A binder for this site on a KaiB domain-containing protein from Hyphomicrobiales must cover exposed aromatic and aliphatic side chains while accommodating the polar backbone of the loops and strands among them. The candidate is a 74-residue minibinder. All structures are computed, and every change in binding is a prediction rather than a measurement.

Target sequence: MSPSLDMNATGARCRLELYVAGDTLNSRRAAQNLKRLMEDLIEPVTVTTVDVLKEPKLAFEQGIFVTPSLIARDGERMSLVIGDLSDQELVVRSLEPLGLIANRRP

Starting binder: MLRERLAIALEIFDSAEDPDDKIDAFSEAVEAYYGEIGDNSSIFVSDAIRAMEFDEDQFIYAYIMLKLLARELQ

Predicted complex (target, then binder):
């Protein structure tokens, strides 16, 4: 059994990267909302969380100026969701073009 | 032009006492950057920054980001 299967894409097409600043109420809320979002996905994904205070250059290179933020990536395609993921309509609009979540109604 | 706007924003951010002035300076710098690279995201990001309640860690990150923006555009 591989000790670190969840560190890389294991047959998953898309990657979700959650960017947070430290371990604050905002960071925890975003993580909880991400768990809820995972229940609605129609494609397998790999998930990573980045603390921007520990890796500021990485966050800068990815265009993350504000936290919490989520990047959904499918190769060269990417979508940025700003905020703690509590706005479900925003999440659907942002992830639907990547085929990660089904459009329920307009 | 972009270099000057970023240097001004960094100076304002560093010297301001009012948190709202720090947030405004950061938002202005991000807006200027997105405008230079032609990215339509500038309005959404700027509005999101202004609407957020920054905690202490988010202010630290904003300062780091401002310094990185100012240096990368030399």
């Amino acid at each position: 059994m591989s000790p670190s299967l969840d560190m890389n894409a294991t047959g998953a097409r898309c990657r979700l990267e959650l960017y947070v600043a430290g371990d604050t109420l905002n960071s925890r809320r975003a993580a909880q909302n991400l768990k809820r979002l995972m229940e609605d996905l129609i494609e397998p994904v790999t998930v990573t969380t980045v603390d921007v205070l520990k890796e500021p250059k990485l966050a800068f290179e990815q265009g993350i100026f504000v936290t919490p933020s989520l990047i959904a990536r499918d190769g060269e395609r990417m979508s940025l969701v700003i905020g703690d993921l509590s706005d479900q309509e925003l999440v659907v609009r942002s992830l639907e073009p990547l085929g990660l979540i089904a459009n329920r109604r307009p | 032009m972009l270099r000057e706007r970023l240097a001004i924003a960094l100076e304002i951010f560093d010297s301001a006492e009012d948190p709202d002035d720090k947030i405004d300076a950061f938002s202005e710098a991000v807006e200027a950057y997105y405008g230079e690279i032609g990215d339509n995201s500038s309005i959404f990001v700027s509005d999101a920054i202004r609407a957020m309640e920054f905690d202490e860690d988010q202010f630290i990150y904003a300062y780091i980001m401002l310094k990185l923006l100012a240096r990368e555009l030399q």

Initially, binder helices 2 and 3 flank target Phe65, helix 3 also lies against target Pro56 and Phe60, and the connecting loop meets target Val66 and Ile82. Each step mutates the best binder so far, the incumbent.

## Step 1: positions 53, 58 and 64

The binder with Glu53 to Gln, Gln58 to Asn and Ile64 to Phe should, by prediction, bind far less avidly than the incumbent. Originally, Glu53 grazes target Asn26, Gln58 hydrogen-bonds to the backbone of target Thr67, and Ile64 rests on target Pro56. The variant cannot be placed reliably, so the cause is unresolved.

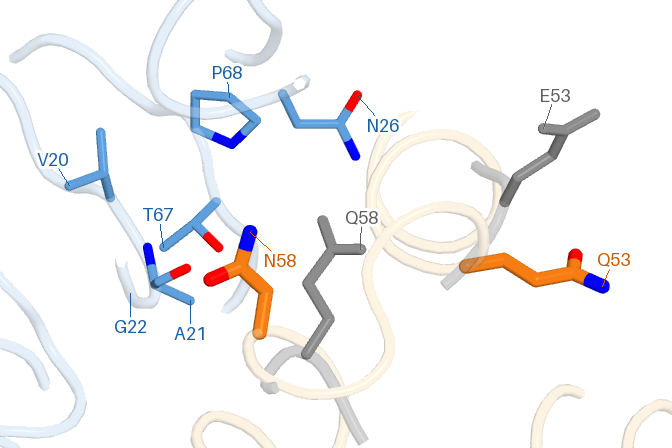
Gln58 to Asn and Glu53 to Gln, overlaid on the earlier pose near target Asn26 and Thr67, with old side chains gray, new ones orange and target residues blue. In every panel, a dashed line is a polar contact in that particular model; the discussion ignores those that don't recur across predictions.

## Step 2: positions 53, 61 and 64

Together, Glu53 to Leu, Tyr61 to Ile and Ile64 to Met produce a large predicted loss in binding. Tyr61 normally contacts target Val52, Ala59, Ile64, Phe65 and Thr67. The smaller, branched isoleucine may fit poorly there, but no dependable complex emerges to show it.

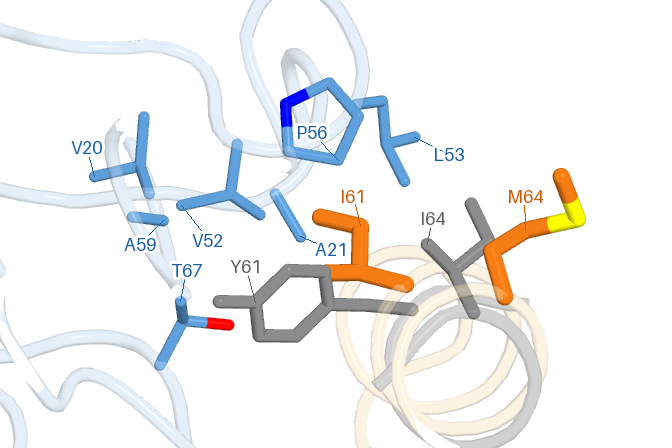
Tyr61 to Ile and Ile64 to Met, overlaid on the earlier pose near target Val52, Pro56 and Ala59.

## Step 3: positions 58, 65 and 72

With Gln58 to Leu, Met65 to Lys and Glu72 to Ile, predicted recognition is much poorer than in the incumbent. The binding mode is again uncertain. Leucine cannot form Gln58's hydrogen bond, and lysine brings charge where Met65 covers target Phe60 and Phe65; either could contribute.

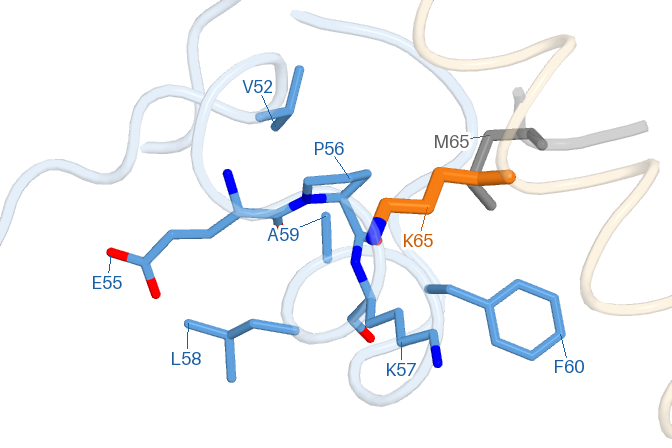
Met65 to Lys, overlaid on the earlier pose near target Pro56 and Phe60.

## Step 4: positions 57, 61 and 63

With Asp57 to Asn, Tyr61 to Phe and Tyr63 to Arg, computed affinity is higher, and the variant becomes the incumbent. Asn57 still touches target Ala21 and Leu53, and its amide, a donor unlike aspartate, adds a hydrogen bond to the Ala21 backbone. Phe61 keeps tyrosine's packing but loses its bond to the backbone of target Ile64. Position 63 makes no lasting contact either way. The mutations' contributions cannot be separated.

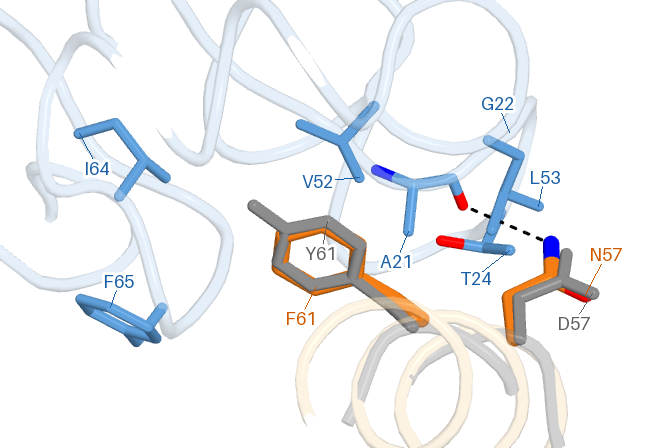
Tyr61 to Phe and Asp57 to Asn, with target Ala21, Val52, Leu53 and Ile64.

## Step 5: position 26

The binder with Phe26 to Tyr is expected to bind more avidly and is carried forward. This helix 2 ring stays against target Phe65, and the added hydroxyl hydrogen-bonds to that residue's backbone. Gaining a polar anchor without sacrificing packing plausibly explains the improvement.

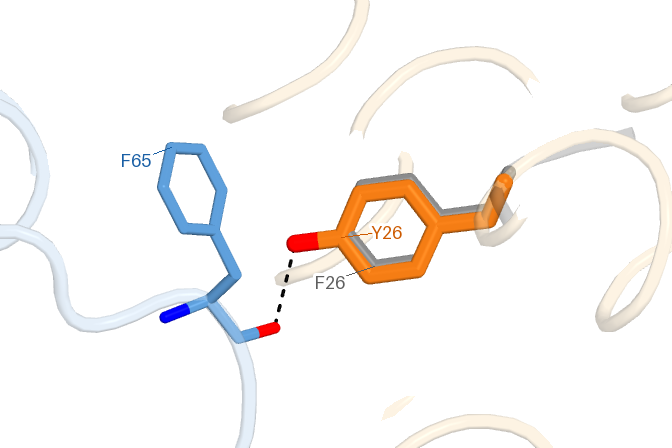
Phe26 to Tyr beside target Phe65.

## Step 6: position 68

Leu68 to Val produces essentially no net change in predicted binding, and leucine stays. Leucine now rests on target Pro56, whereas valine meets target Phe60, apparently an even exchange of nonpolar contacts.

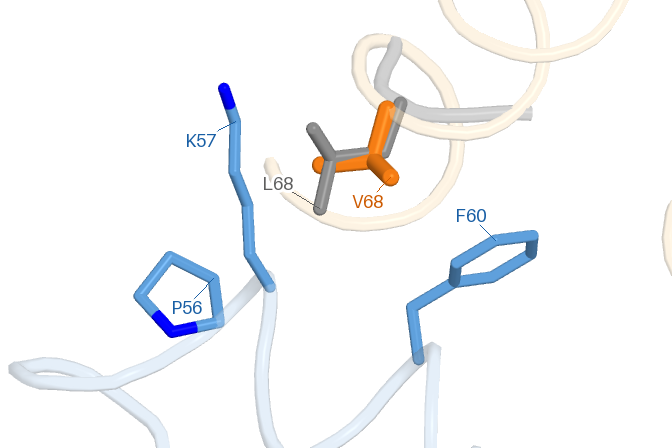
Leu68 to Val near target Pro56 and Phe60.

## Step 7: position 58

In the Gln58 to Trp variant, modelled recognition is far poorer. Glutamine packs against and hydrogen-bonds to target Thr67, while tryptophan finds no stable partner, and binder Ala48 loses target Ile82. The indole is probably too bulky for this position.

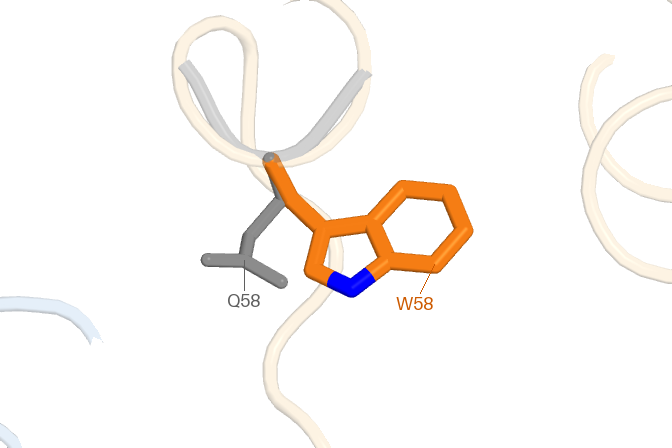
Gln58 to Trp, with the old binder overlaid on the new pose and no target residue near enough to draw.

## Step 8: positions 48, 58 and 61

Combining Ala48 to Gly, Gln58 to Met and Phe61 to Leu raises predicted affinity, making a new incumbent. Gly48 gives up target Ile82, Met58 trades hydrogen bonds with target Thr67 for packing on Val66, and Leu61 covers a smaller patch, target Val52 and Leu53.

Elsewhere, binder Tyr34 gains a hydrogen bond to the backbone of target Gly63 and contact with target Leu80, and binder Ser42 pairs its backbone with that of Leu80. A better seating against the target's strand may outweigh the local losses, though no single mutation can be credited.

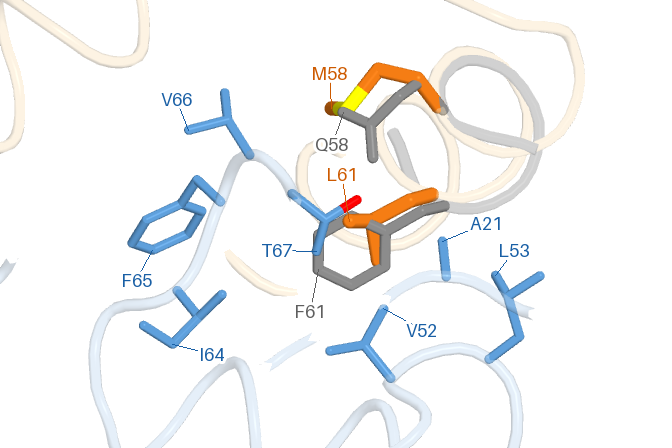
Phe61 to Leu and Gln58 to Met, with target Val52, Leu53, Val66 and Thr67.

## Step 9: position 65

The binder with Met65 to Gln is predicted to bind much less avidly. Methionine spans target Pro56, Phe60 and Phe65; with glutamine, no reliable pose is found. The side chains are similar in length, suggesting that this patch rejects the polar amide.

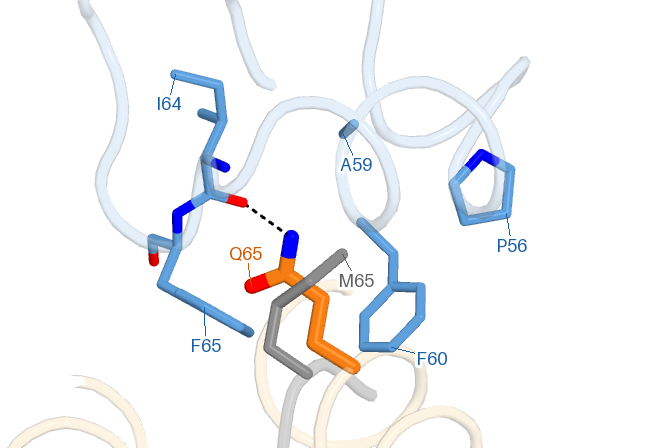
Met65 to Gln near target Pro56, Phe60 and Phe65.

## Step 10: position 58

Met58 to Asp produces a large loss in computed binding. Aspartate leaves target Val66 for Thr24 and a hydrogen bond with Asn26, while binder Met52 loses target Val66 and Ile82. The new bond seemingly cannot repay the lost nonpolar packing.

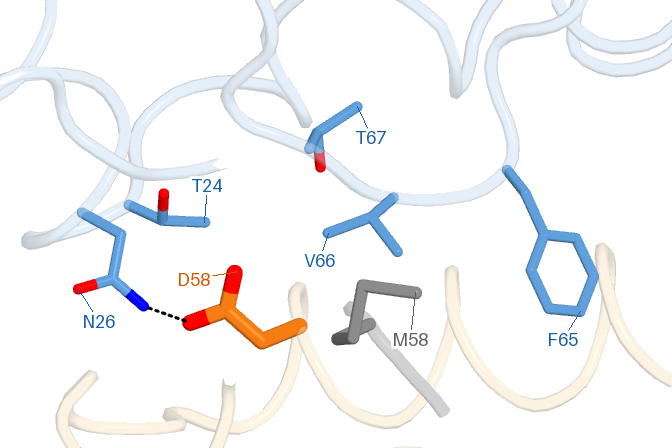
Met58 to Asp near target Thr24, Asn26 and Val66.

## Step 11: positions 34, 58 and 60

With Tyr34 to Leu, Met58 to Asp and Ile60 to Glu, predicted recognition is poorer. Leu34 retains target Phe65 but loses Gly63 and Leu80, Asp58 only brushes target Thr67, and Glu60 packs against target Leu53. The contacts do not explain why the decline is milder than with Asp58 alone.

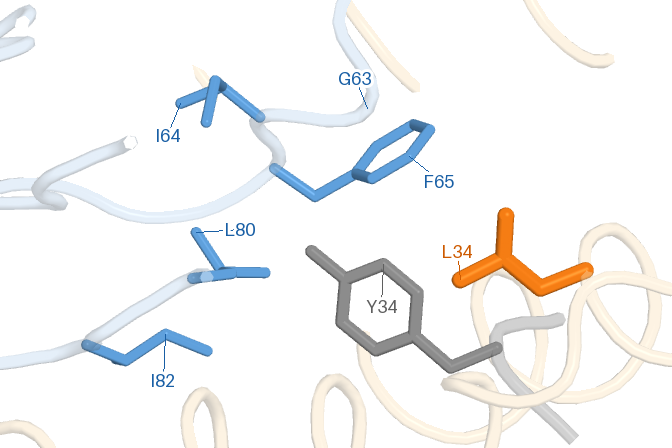
Tyr34 to Leu near target Gly63, Phe65 and Leu80.

## Step 12: positions 42, 46 and 65

With Ser42 to Tyr, Ser46 to Leu and Met65 to Val, modelled affinity is far lower. Both loop positions disengage, losing Ser42's backbone pairing with target Leu80 and Ser46's hydrogen bond to target Asp87. The short Val65 keeps target Phe65 but misses Pro56 and Phe60. Damage in either region could be responsible.

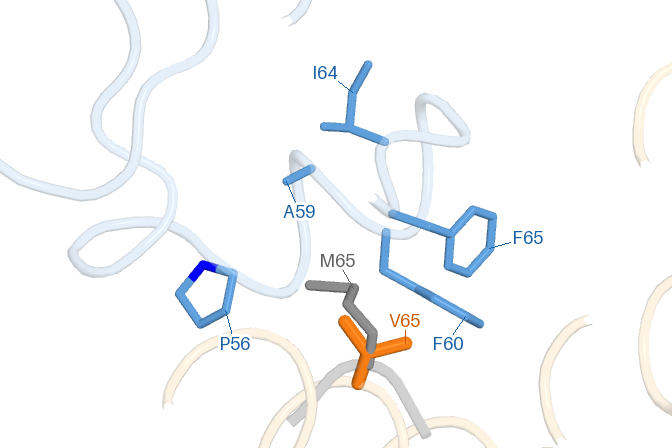
Met65 to Val near target Pro56, Phe60 and Phe65.

## Step 13: positions 42, 60 and 69

The binder with Ser42 to Glu, Ile60 to Leu and Leu69 to Glu is expected to bind far less avidly. Glu42 loses the pairing with target Leu80, position 60 remains marginal, and Glu69 abandons target Phe60 and Phe65, whose rings are unlikely to suit a carboxylate. The binder shifts, separating its Tyr26 from target Phe65.

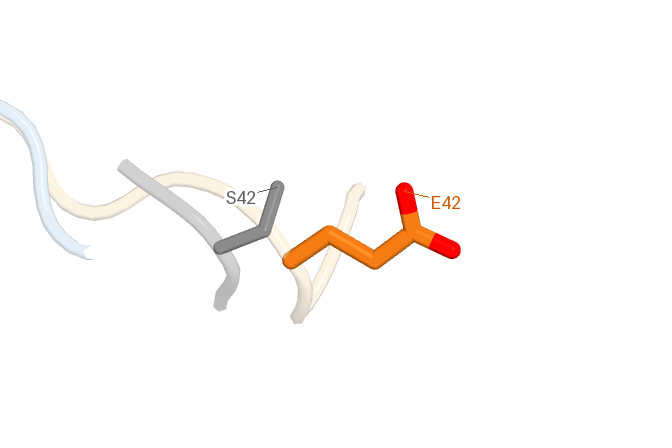
Ser42 to Glu, with the old binder overlaid on the new pose and no target residue close enough to appear.

## Step 14: position 68

Leu68 to Lys causes a large predicted loss in binding. Lysine still lies against target Phe60, so the local contact does not explain it. Charge beside this nonpolar patch may unsettle the interface: binder Ser46 loses its bond to target Asp87, and binder Asp55 its bond to target Thr24.

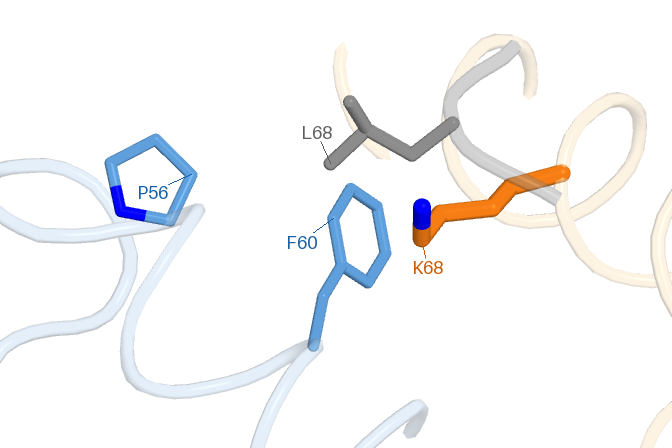
Leu68 to Lys near target Pro56 and Phe60.

## Step 15: positions 34, 43 and 61

With Tyr34 to His, Ile43 to Val and Leu61 to Tyr, computed recognition is poorer. Tyr61 packs more broadly and restores the bond to the backbone of target Ile64. However, His34 loses target Gly63, positions 34 and 43 both release target Leu80, and the loop's backbone pairing with Leu80 breaks. These losses appear to dominate.

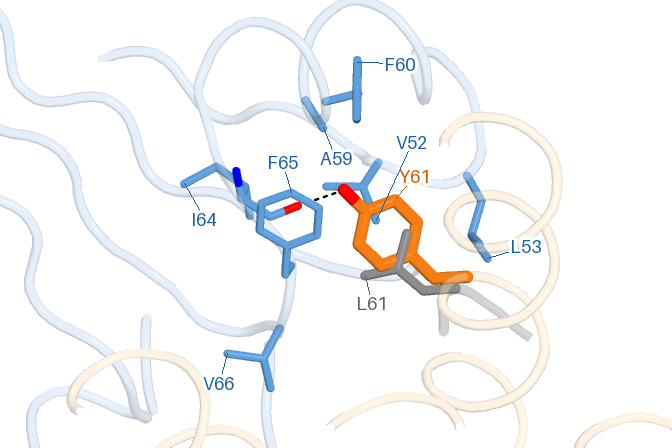
Leu61 to Tyr among target Val52, Leu53, Ala59, Ile64 and Phe65.

## Step 16: positions 44, 65 and 68

With Phe44 to Tyr, Met65 to Arg and Leu68 to Phe, predicted affinity is much lower. Tyr44 preserves phenylalanine's contacts and adds target Val81, and Phe68 stays on target Phe60. Arg65 hydrogen-bonds to the backbone of target Phe60 and Ile64 but loses Pro56, while binder Tyr26 and Val30 leave target Phe65. Arginine is the likeliest cause, given the Gln65 result.

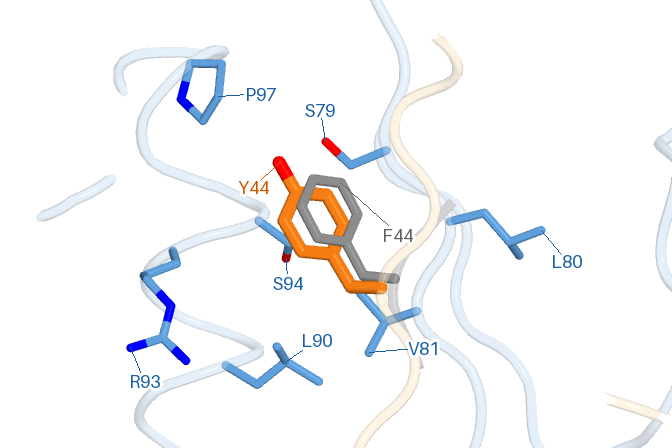
Phe44 to Tyr near target Ser79, Val81, Leu90 and Ser94.

## Step 17: positions 30, 43 and 69

The binder with Val30 to Thr, Ile43 to Arg and Leu69 to Ile should bind less avidly, according to the prediction. Thr30 keeps target Phe65, and Ile69 keeps both Phe65 and Phe60. Arg43 loses target Leu80, as do binder Tyr34 and Ser42, again suggesting a loosened strand contact.

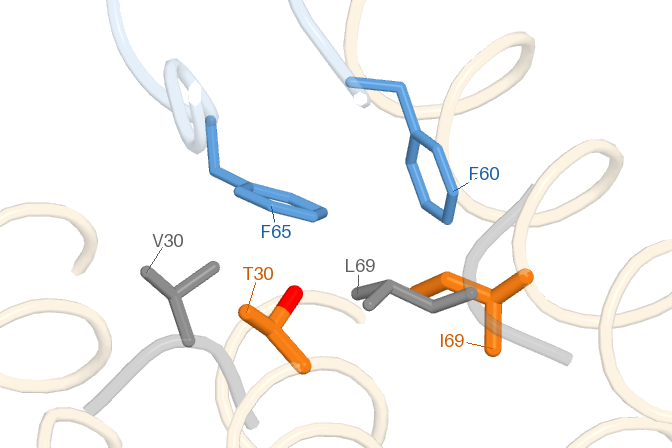
Leu69 to Ile and Val30 to Thr beside target Phe60 and Phe65.

## Final design and target preferences

The best design is the incumbent from step 8, carrying Tyr26, Gly48, Asn57, Met58, Leu61 and Arg63. It has a confidently modelled interface and is predicted to bind far better than the starting binder.

Final binder: MLRERLAIALEIFDSAEDPDDKIDAYSEAVEAYYGEIGDNSSIFVSDGIRAMEFDENMFILARIMLKLLARELQ

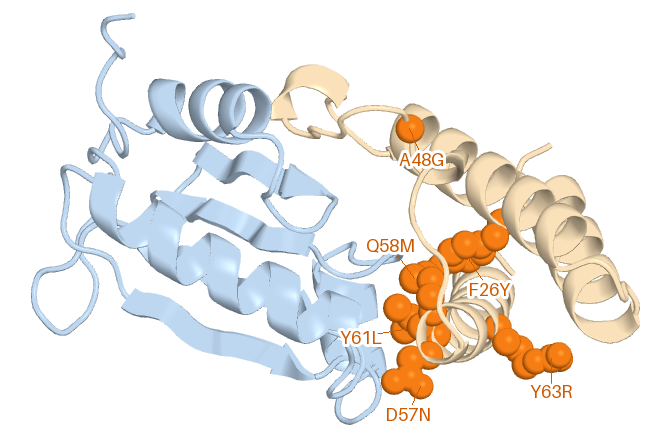
The final complex, with the target pale blue, the binder pale orange and side chains that differ from the start as orange spheres.

The predictions favor nonpolar cover for target Pro56, Phe60 and Phe65: methionine at binder position 65 and aliphatic residues at 68 and 69. Tyrosines at binder positions 26 and 34 combine packing on target Phe65 with hydrogen bonds to the target backbone, a benefit isolated only for Tyr26. Binder Asn57, Met58 and Leu61 suit target Ala21, Val66 and Val52/Leu53, respectively, though each arrived with other mutations.

Along the target's strand, the models favor keeping binder Ser42 and Phe44 for backbone pairing, Ile43 against target Leu80, and Ser46 for its bond to target Asp87. They disfavor polar, charged or short side chains at binder position 65, charge at 68 and probably 69, tryptophan or aspartate at 58, and changes that gain local contacts while loosening the pairing with target Leu80.